The target is the DNA/RNA-binding protein Alba from Candidatus Bathyarchaeota archaeon.

Target sequence: MAESQAGEKPIEKPRPPIPPNTILIGKKPLMSYATAVMMHFHSGAKELTIKARGRAISRAVDVVEVVRRRFFAGKIDVKNVAIGTETVGGGEDVRNVSTIEIQLELKE

Starting nanobody, numbered sequentially along the chain: QVQLVESGGGLVRTGGSLRLSCAASGSTNKLLFFKWYRQAPGLQREWIATIFGERIRLYASSVEGRFTGSRENEETVYLYLNNLEPEDTAVYYCEVFDLLEEKEYWGQGTQVTVSS

Predicted complex (target, then binder):
């Protein structure tokens, strides 16, 4: 499940660095993210985690499916999908946002 | 903008080898995603290999172990067809996807015929 609500603090403190092998999906065009995924595997990595929240979740799934089906002919496995909740905002504007993490592995 | 030039097809006996090449000219970048397909008479086009960068080499199970893809440089790839069998007879096509332009290009195809 989502991270614990440690005092429901706003996102004021620095977030941890993004782990290697991780791409955060935002508002860029779908193919921008798909290209980033392909460049990631081009660099020699065998694993990649796709993270997204809120409305970006649908785009994350689209990115994964385009890369798997159109470019890699099914040679990328979806090893795990985790869903959760993240609390965002501060003060009067605190809200919960759905999250997803999709773990990919390049097969030989 | 991108032009694909395929070559290397021909007639070969069972057990023989050929080298196909695909050269992509006119590209303004180095992020080209190469795929090889083939189409035997009366059948649907079949993906057989993917070549991207230094490390990504993927093969359909029907050709794995016999076909090997390699990259000469950013714009030219090869497909080595070894231990050929009559069932490998097909027109072989190169497809290039330019990741920055987000455009797909196809070659004209090159015929490979494997005789007994």
């Amino acid at each position: 499940m989502a991270e614990s609500q440690a005092g429901e603090k706003p996102i004021e403190k620095p977030r941890p660095p993004i782990p290697p092998n991780t791409i955060l999906i935002g508002k860029k065009p779908l193919m921008s993210y798909a290209t980033a995924v392909m460049m990631h595997f081009h660099s020699g990595a065998k694993e990649l985690t796709i993270k997204a929240r809120g409305r970006a979740i649908s785009r994350a799934v689209d990115v994964v499916e385009v890369v798997r089906r159109r470019f890699f002919a099914g040679k990328i496995d979806v090893k795990n999908v985790a869903i959760g909740t993240e609390t965002v905002g501060g003060g009067e504007d605190v809200r919960n946002v759905s999250t997803i993490e999709i773990q990919l592995e390049l097969k030989e | 903008q991108v032009q694909l030039v395929e070559s290397g097809g021909g007639l070969v006996r069972t057990g023989g080898s050929l080298r196909l090449s695909c050269a992509a000219s006119g590209s303004t970048n180095k992020l080209l995603f190469f795929k090889w397909y083939r189409q035997a008479p009366g059948l649907q086009r079949e993906w057989i290999a993917t070549i991207f960068g230094e490390r990504i080499r993927l093969y359909a199970s029907s050709v794995e172990g016999r076909f090997t893809g390699s990259r000469e440089n950013e714009e030219t790839v090869y497909l080595y067809l070894n231990n050929l069998e009559p069932e490998d007879t097909a027109v072989y096509y190169c497809e290039v996807f330019d990741l920055l332009e987000e455009k797909e290009y196809w070659g004209q195809g090159t015929q490979v015929t494997v005789s007994s």

All structures and binding outcomes described here come from computational prediction, and none has been measured.

The first candidate makes two changes to the starting nanobody, our initial baseline: I56V in CDR2 and E102I in CDR3. I56 rests against target F41, H42 and F72, and E102 against target M31. The pair comes out behind in the prediction, with no reliable binding geometry. Valine may be too short to reach the aromatic cluster, though either change could be responsible.

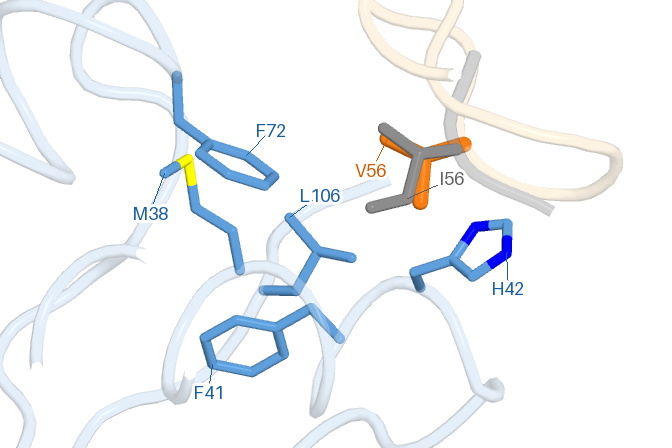
I56V near target F41, H42 and F72, with the old side chain gray, the new one orange and target residues blue. In every panel, a dashed line is a polar contact in that particular model; a bond that most other predictions lack is treated as absent in the text.

Next come L31E and F33Y in CDR1, where L31 touches target M39 and F33 meets target M38, F71 and F72. Predicted affinity is lower, and the binder's placement becomes uncertain. Both changes bring polar groups to hydrophobic contacts, where shedding water is probably costly.

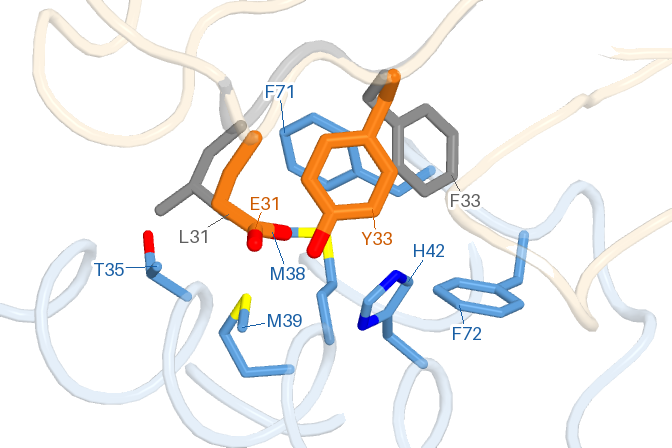
L31E and F33Y, overlaid on the baseline pose, near target M38, M39, F71 and F72.

F33M alters the same CDR1 contact, together with L99I in CDR3, where leucine lies against target T35 and M38. The predicted effect is positive, and this candidate becomes the baseline. Both new residues keep their predecessors' partners, while binder I56 gains target L106. Flexible methionine or branched isoleucine may fit the surface more closely, but their contributions cannot be separated.

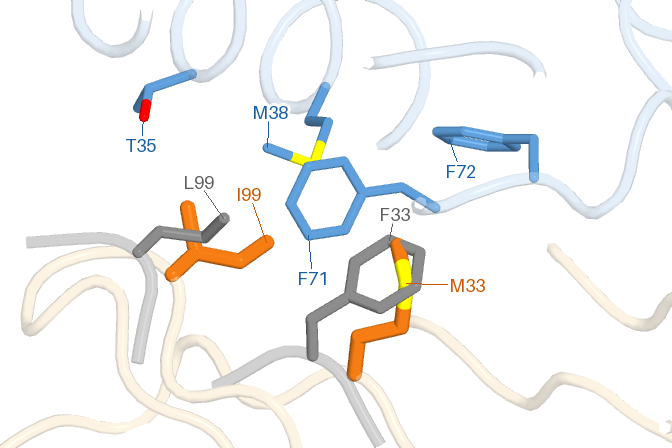
F33M and L99I beside target T35, M38, F71 and F72.

M33I now changes that methionine, along with K35M in the same loop. Binder K35 leans on target F71 and hydrogen-bonds to the backbone of target R70 and F71. The candidate falls far behind in the prediction and has no dependable pose. Methionine cannot replace lysine's hydrogen bonds, a plausible cause, although branching at position 33 may also hurt.

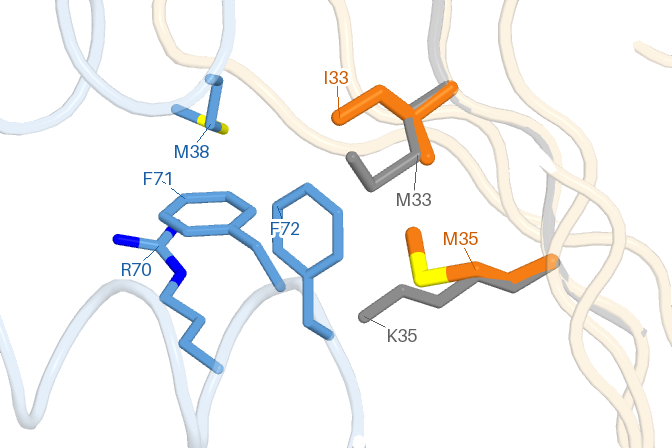
M33I and K35M, overlaid on the baseline pose, near target M38, R70, F71 and F72.

Another candidate combines K35W, at that backbone-binding lysine, with R55Q in CDR2, where arginine touches target G44. Predicted affinity is much lower, and the geometry is unresolved. Both replacements of K35 remove its ammonium group, suggesting that hydrophobic bulk is a poor substitute, though neither is tested alone.

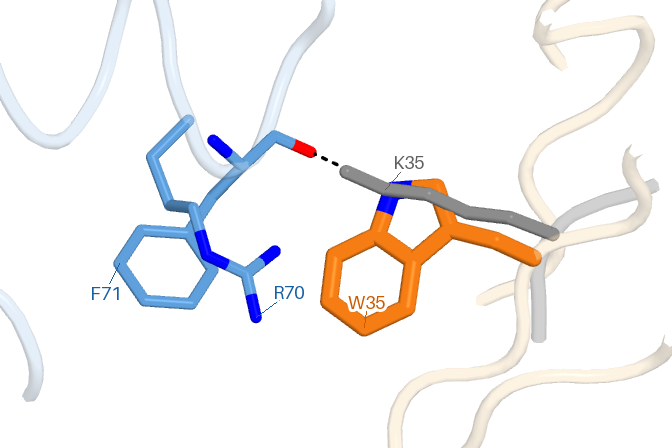
K35W beside target R70 and F71.

F97M is a single change in CDR3, at a ring that sits against target F71. The predicted effect is strongly negative. No trustworthy pose remains to inspect, but a flexible chain may lack the broad, rigid face that phenylalanine offers its aromatic partner.

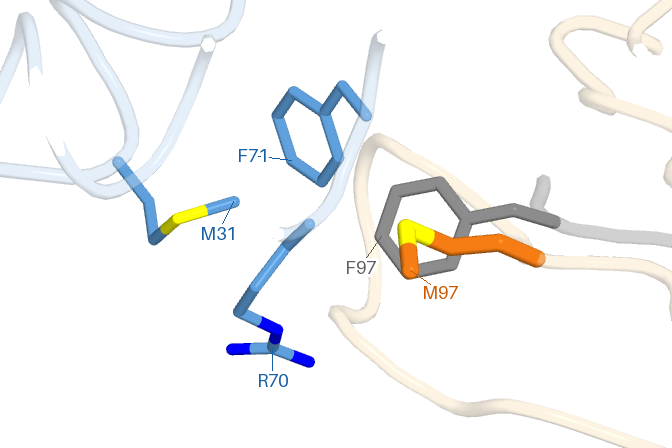
F97M near target M31, R70 and F71.

G53N adds a side chain where CDR2 only grazes target H42, while I99L restores the original leucine at the contact with target T35 and M38. This pair comes out far behind in the prediction, without a settled placement. Because the starting design accommodates L99, suspicion falls on losing glycine's small size and backbone freedom, although leucine may suit the present baseline less well.

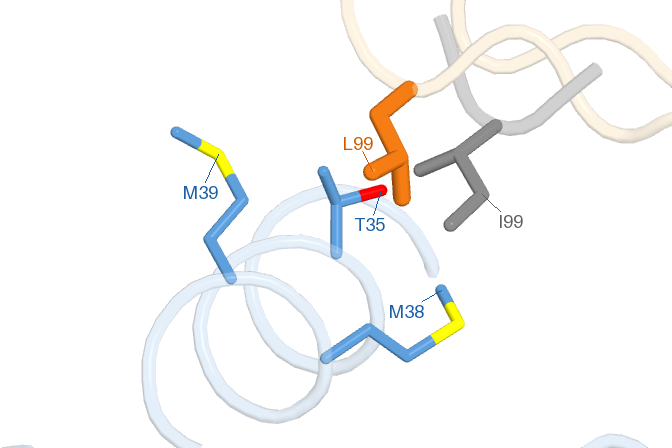
I99L near target T35, M38 and M39.

L58I and Y59F change CDR2 neighbors that both meet target K75, L58 through packing and Y59 through a backbone hydrogen bond. Predicted affinity drops, and the pose is uncertain. Phenylalanine could make the same backbone bond, so the contacts offer no clear explanation.

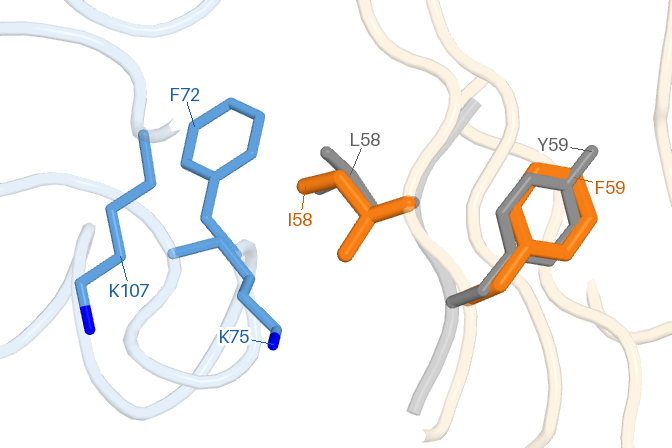
L58I and Y59F near target F72, K75 and K107.

E102H replaces the CDR3 glutamate lying against target M31. Predicted affinity is much higher, and the change joins the baseline. Histidine keeps that contact and adds a hydrogen bond to target T35, which also gains a backbone hydrogen bond with binder I99. Binder E95 forms a salt bridge with target R70, though binder K35 now sits near that like charge. The ring probably suits this spot because it can both cover methionine and bond to threonine, which the earlier isoleucine could not.

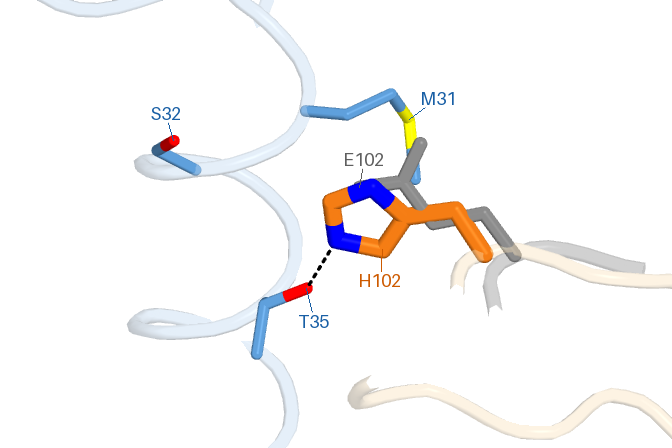
E102H beside target M31, S32 and T35.

L31M in CDR1 is paired with E54K in CDR2. L31 now touches target M39 and H42, whereas E54 has no lasting partner. The prediction is essentially unchanged, so neither is kept. Methionine makes the same contacts and lysine finds no steady ones, which may explain why even a charge reversal is tolerated.

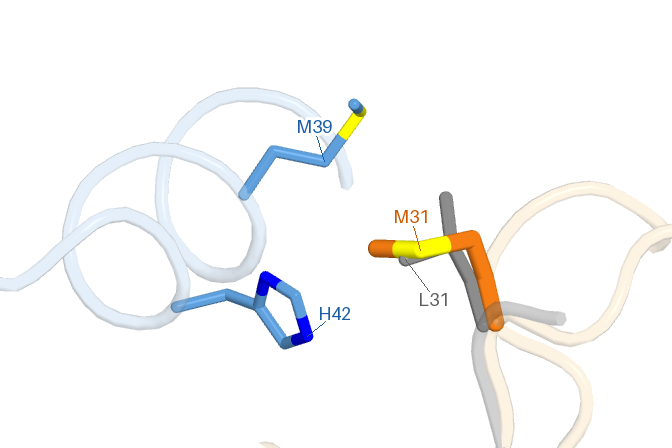
L31M beside target M39 and H42.

In CDR2, F52S replaces a ring that covers target M38 and H42. The predicted effect is negative. Serine hydrogen-bonds to target H42 but gives up M38, and among several shifts elsewhere, binder E95 loses its salt bridge. A small polar group apparently does not repay the lost hydrophobic surface.

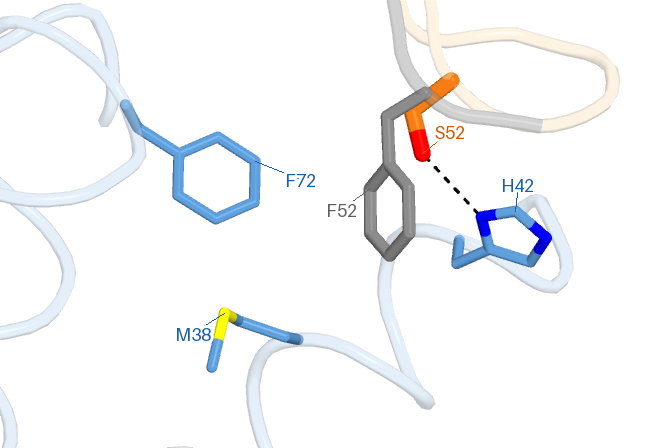
F52S near target M38, H42 and F72.

F52L puts leucine at the same contact with target M38 and H42. It comes out about level in the prediction, and the baseline retains F52. Leucine settles against target F41, H42 and F72. The binder's E95 salt bridge disappears here too, so serine's disadvantage more likely reflects missing nonpolar bulk than that lost bridge.

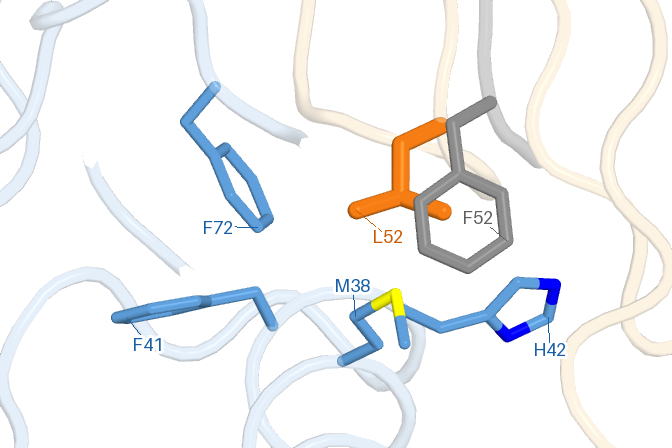
F52L among target M38, F41, H42 and F72.

L31M returns, this time with T50L in CDR2. L31 contacts target M39 and H42, while T50 only brushes target F71. The candidate comes out ahead in the prediction, and both changes are carried forward. Binder M31 keeps only target H42, and L50 reaches target F72. Since L31M made little difference alongside E54K, the new leucine contact is the likelier source, though T50L is not tested alone.

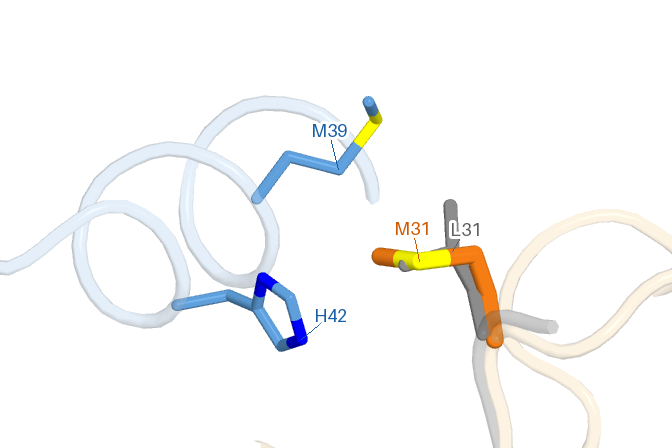
L31M with target M39 and H42.

E95Q and F97L both alter CDR3, where E95 pairs with target R70 and F97 contacts target M31 and F71. Predicted affinity is lower. L97 touches target M38 and F71, Q95 has no stable partner, and binder E104 also loses its salt bridge to target R70. Lost charge pairing and the missing ring may both contribute.

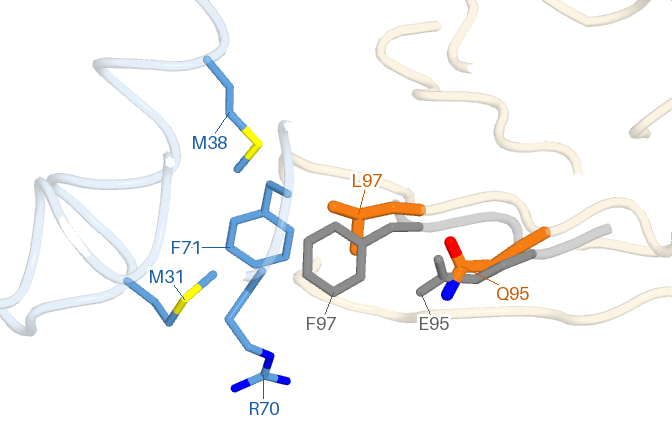
E95Q and F97L near target M31, M38, R70 and F71.

F97P changes that same ring, while H102W replaces the histidine that meets target M31 and T35. The predicted effect is strongly negative, leaving no credible pose. Proline may distort CDR3, and tryptophan may be too large to preserve histidine's hydrogen bond.

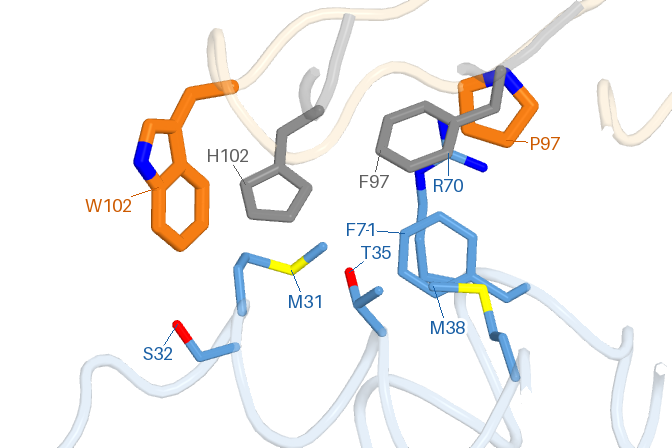
F97P and H102W, overlaid on the baseline pose, near target M31, T35 and F71.

R55K exchanges one positive residue for another in CDR2, where arginine now hydrogen-bonds to the backbone of target S43. Predicted affinity hardly moves, and R55 stays. Lysine makes no persistent contact, suggesting that this bond contributes little.

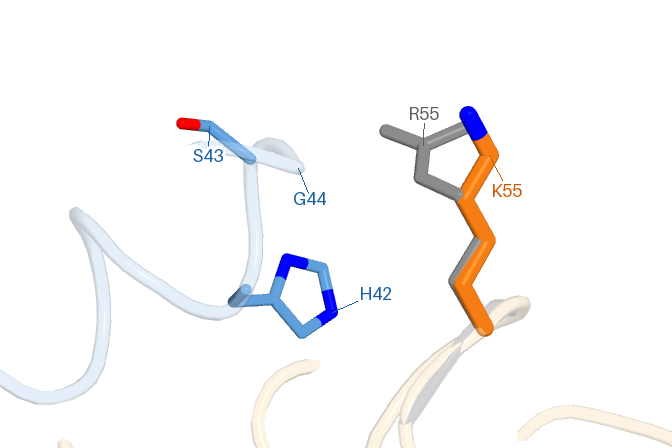
R55K near target H42, S43 and G44.

I56F enlarges the CDR2 residue touching target F41 and L106, and F97Y adds a hydroxyl to the CDR3 ring against target M31 and F71. Together they land far behind in the prediction, with no well-defined placement. Crowding at either site, or burial of the hydroxyl, could account for this.

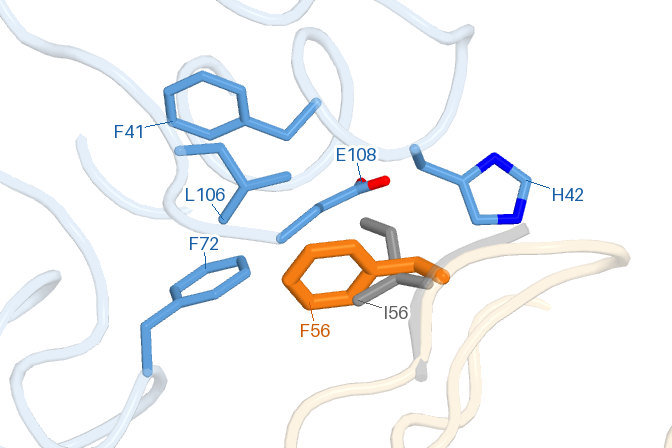
I56F and F97Y's partner position 56 shown as the I56F change, overlaid on the baseline pose, near target F41, H42 and L106.

L50I reshapes the CDR2 contact with target F72, while F97R puts a charge at the CDR3 contact with target M31 and F71. Predicted affinity falls sharply, and the pose is unreliable. Arginine is probably ill suited to a hydrophobic patch near target R70, though isoleucine may share the blame.

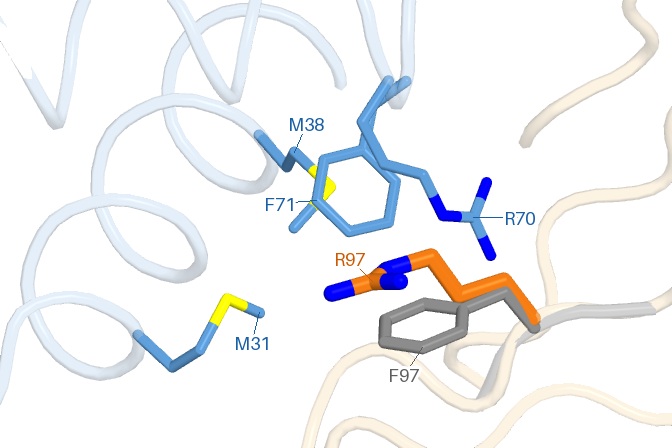
F97R, overlaid on the baseline pose, near target M31, M38, R70 and F71.

R55N shortens the CDR2 residue bonded to target S43, and H102R replaces the CDR3 ring at target M31 and T35. The prediction puts this candidate far behind, without a clear binding geometry. Since R55K gives up the same bond at little predicted cost, losing histidine's fit seems the likelier cause, although R55N also removes a charge.

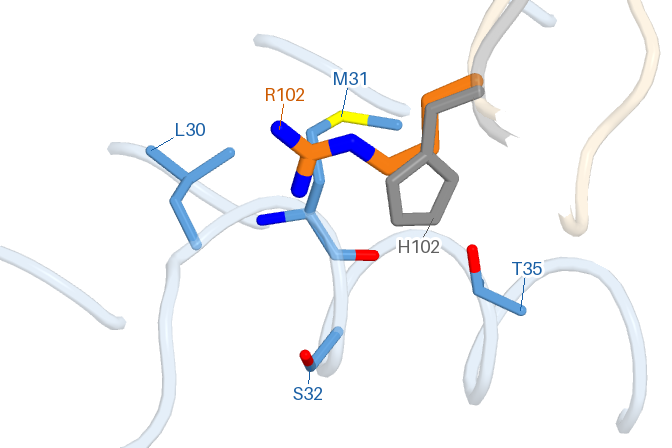
H102R, overlaid on the baseline pose, near target M31, S32 and T35.

The best design carries L31M, F33M, T50L, L99I and E102H. Its predicted affinity is much higher than that of the starting nanobody, and its interface is modelled with confidence.

Final sequence: QVQLVESGGGLVRTGGSLRLSCAASGSTNKMLMFKWYRQAPGLQREWIALIFGERIRLYASSVEGRFTGSRENEETVYLYLNNLEPEDTAVYYCEVFDILEHKEYWGQGTQVTVSS

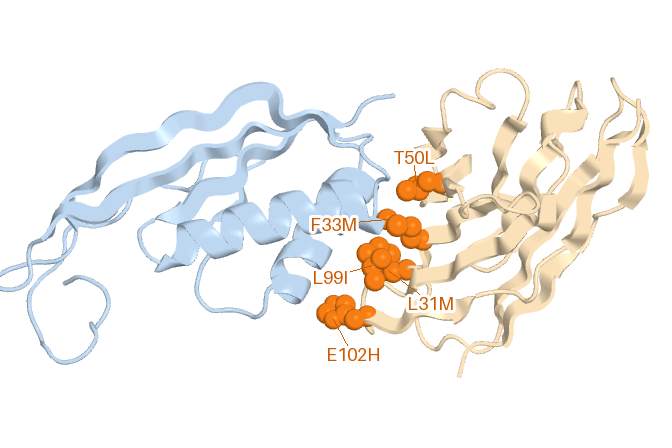
The final complex, with the target pale blue, the binder pale orange and side chains that differ from the start as orange spheres.

Against this target, the predictions favor closely fitted hydrophobic side chains over target M31, M38, F71 and F72. The binder supplies M33, L50, I99, phenylalanine or leucine at 52, and especially F97, since every candidate that replaces it falls behind. Around this core, binder I56 meets target F41 and L106, while framework W47 joins L58 and Y59 at target K75.

The favored polar residues have specific partners: binder H102 bonds to target T35 while covering target M31, binder K35 reaches the backbone of target R70 and F71, and binder E95 and E104 pair with target R70. Of these, only H102 is supported by a single change.

Binder positions 31, 54 and 55 appear to allow some variation. The predictions discourage shrinking 52 to a small polar residue and, on the less certain evidence of paired changes, replacing K35, G53 or H102, resizing I56, or bringing charges and hydroxyls into the hydrophobic contacts.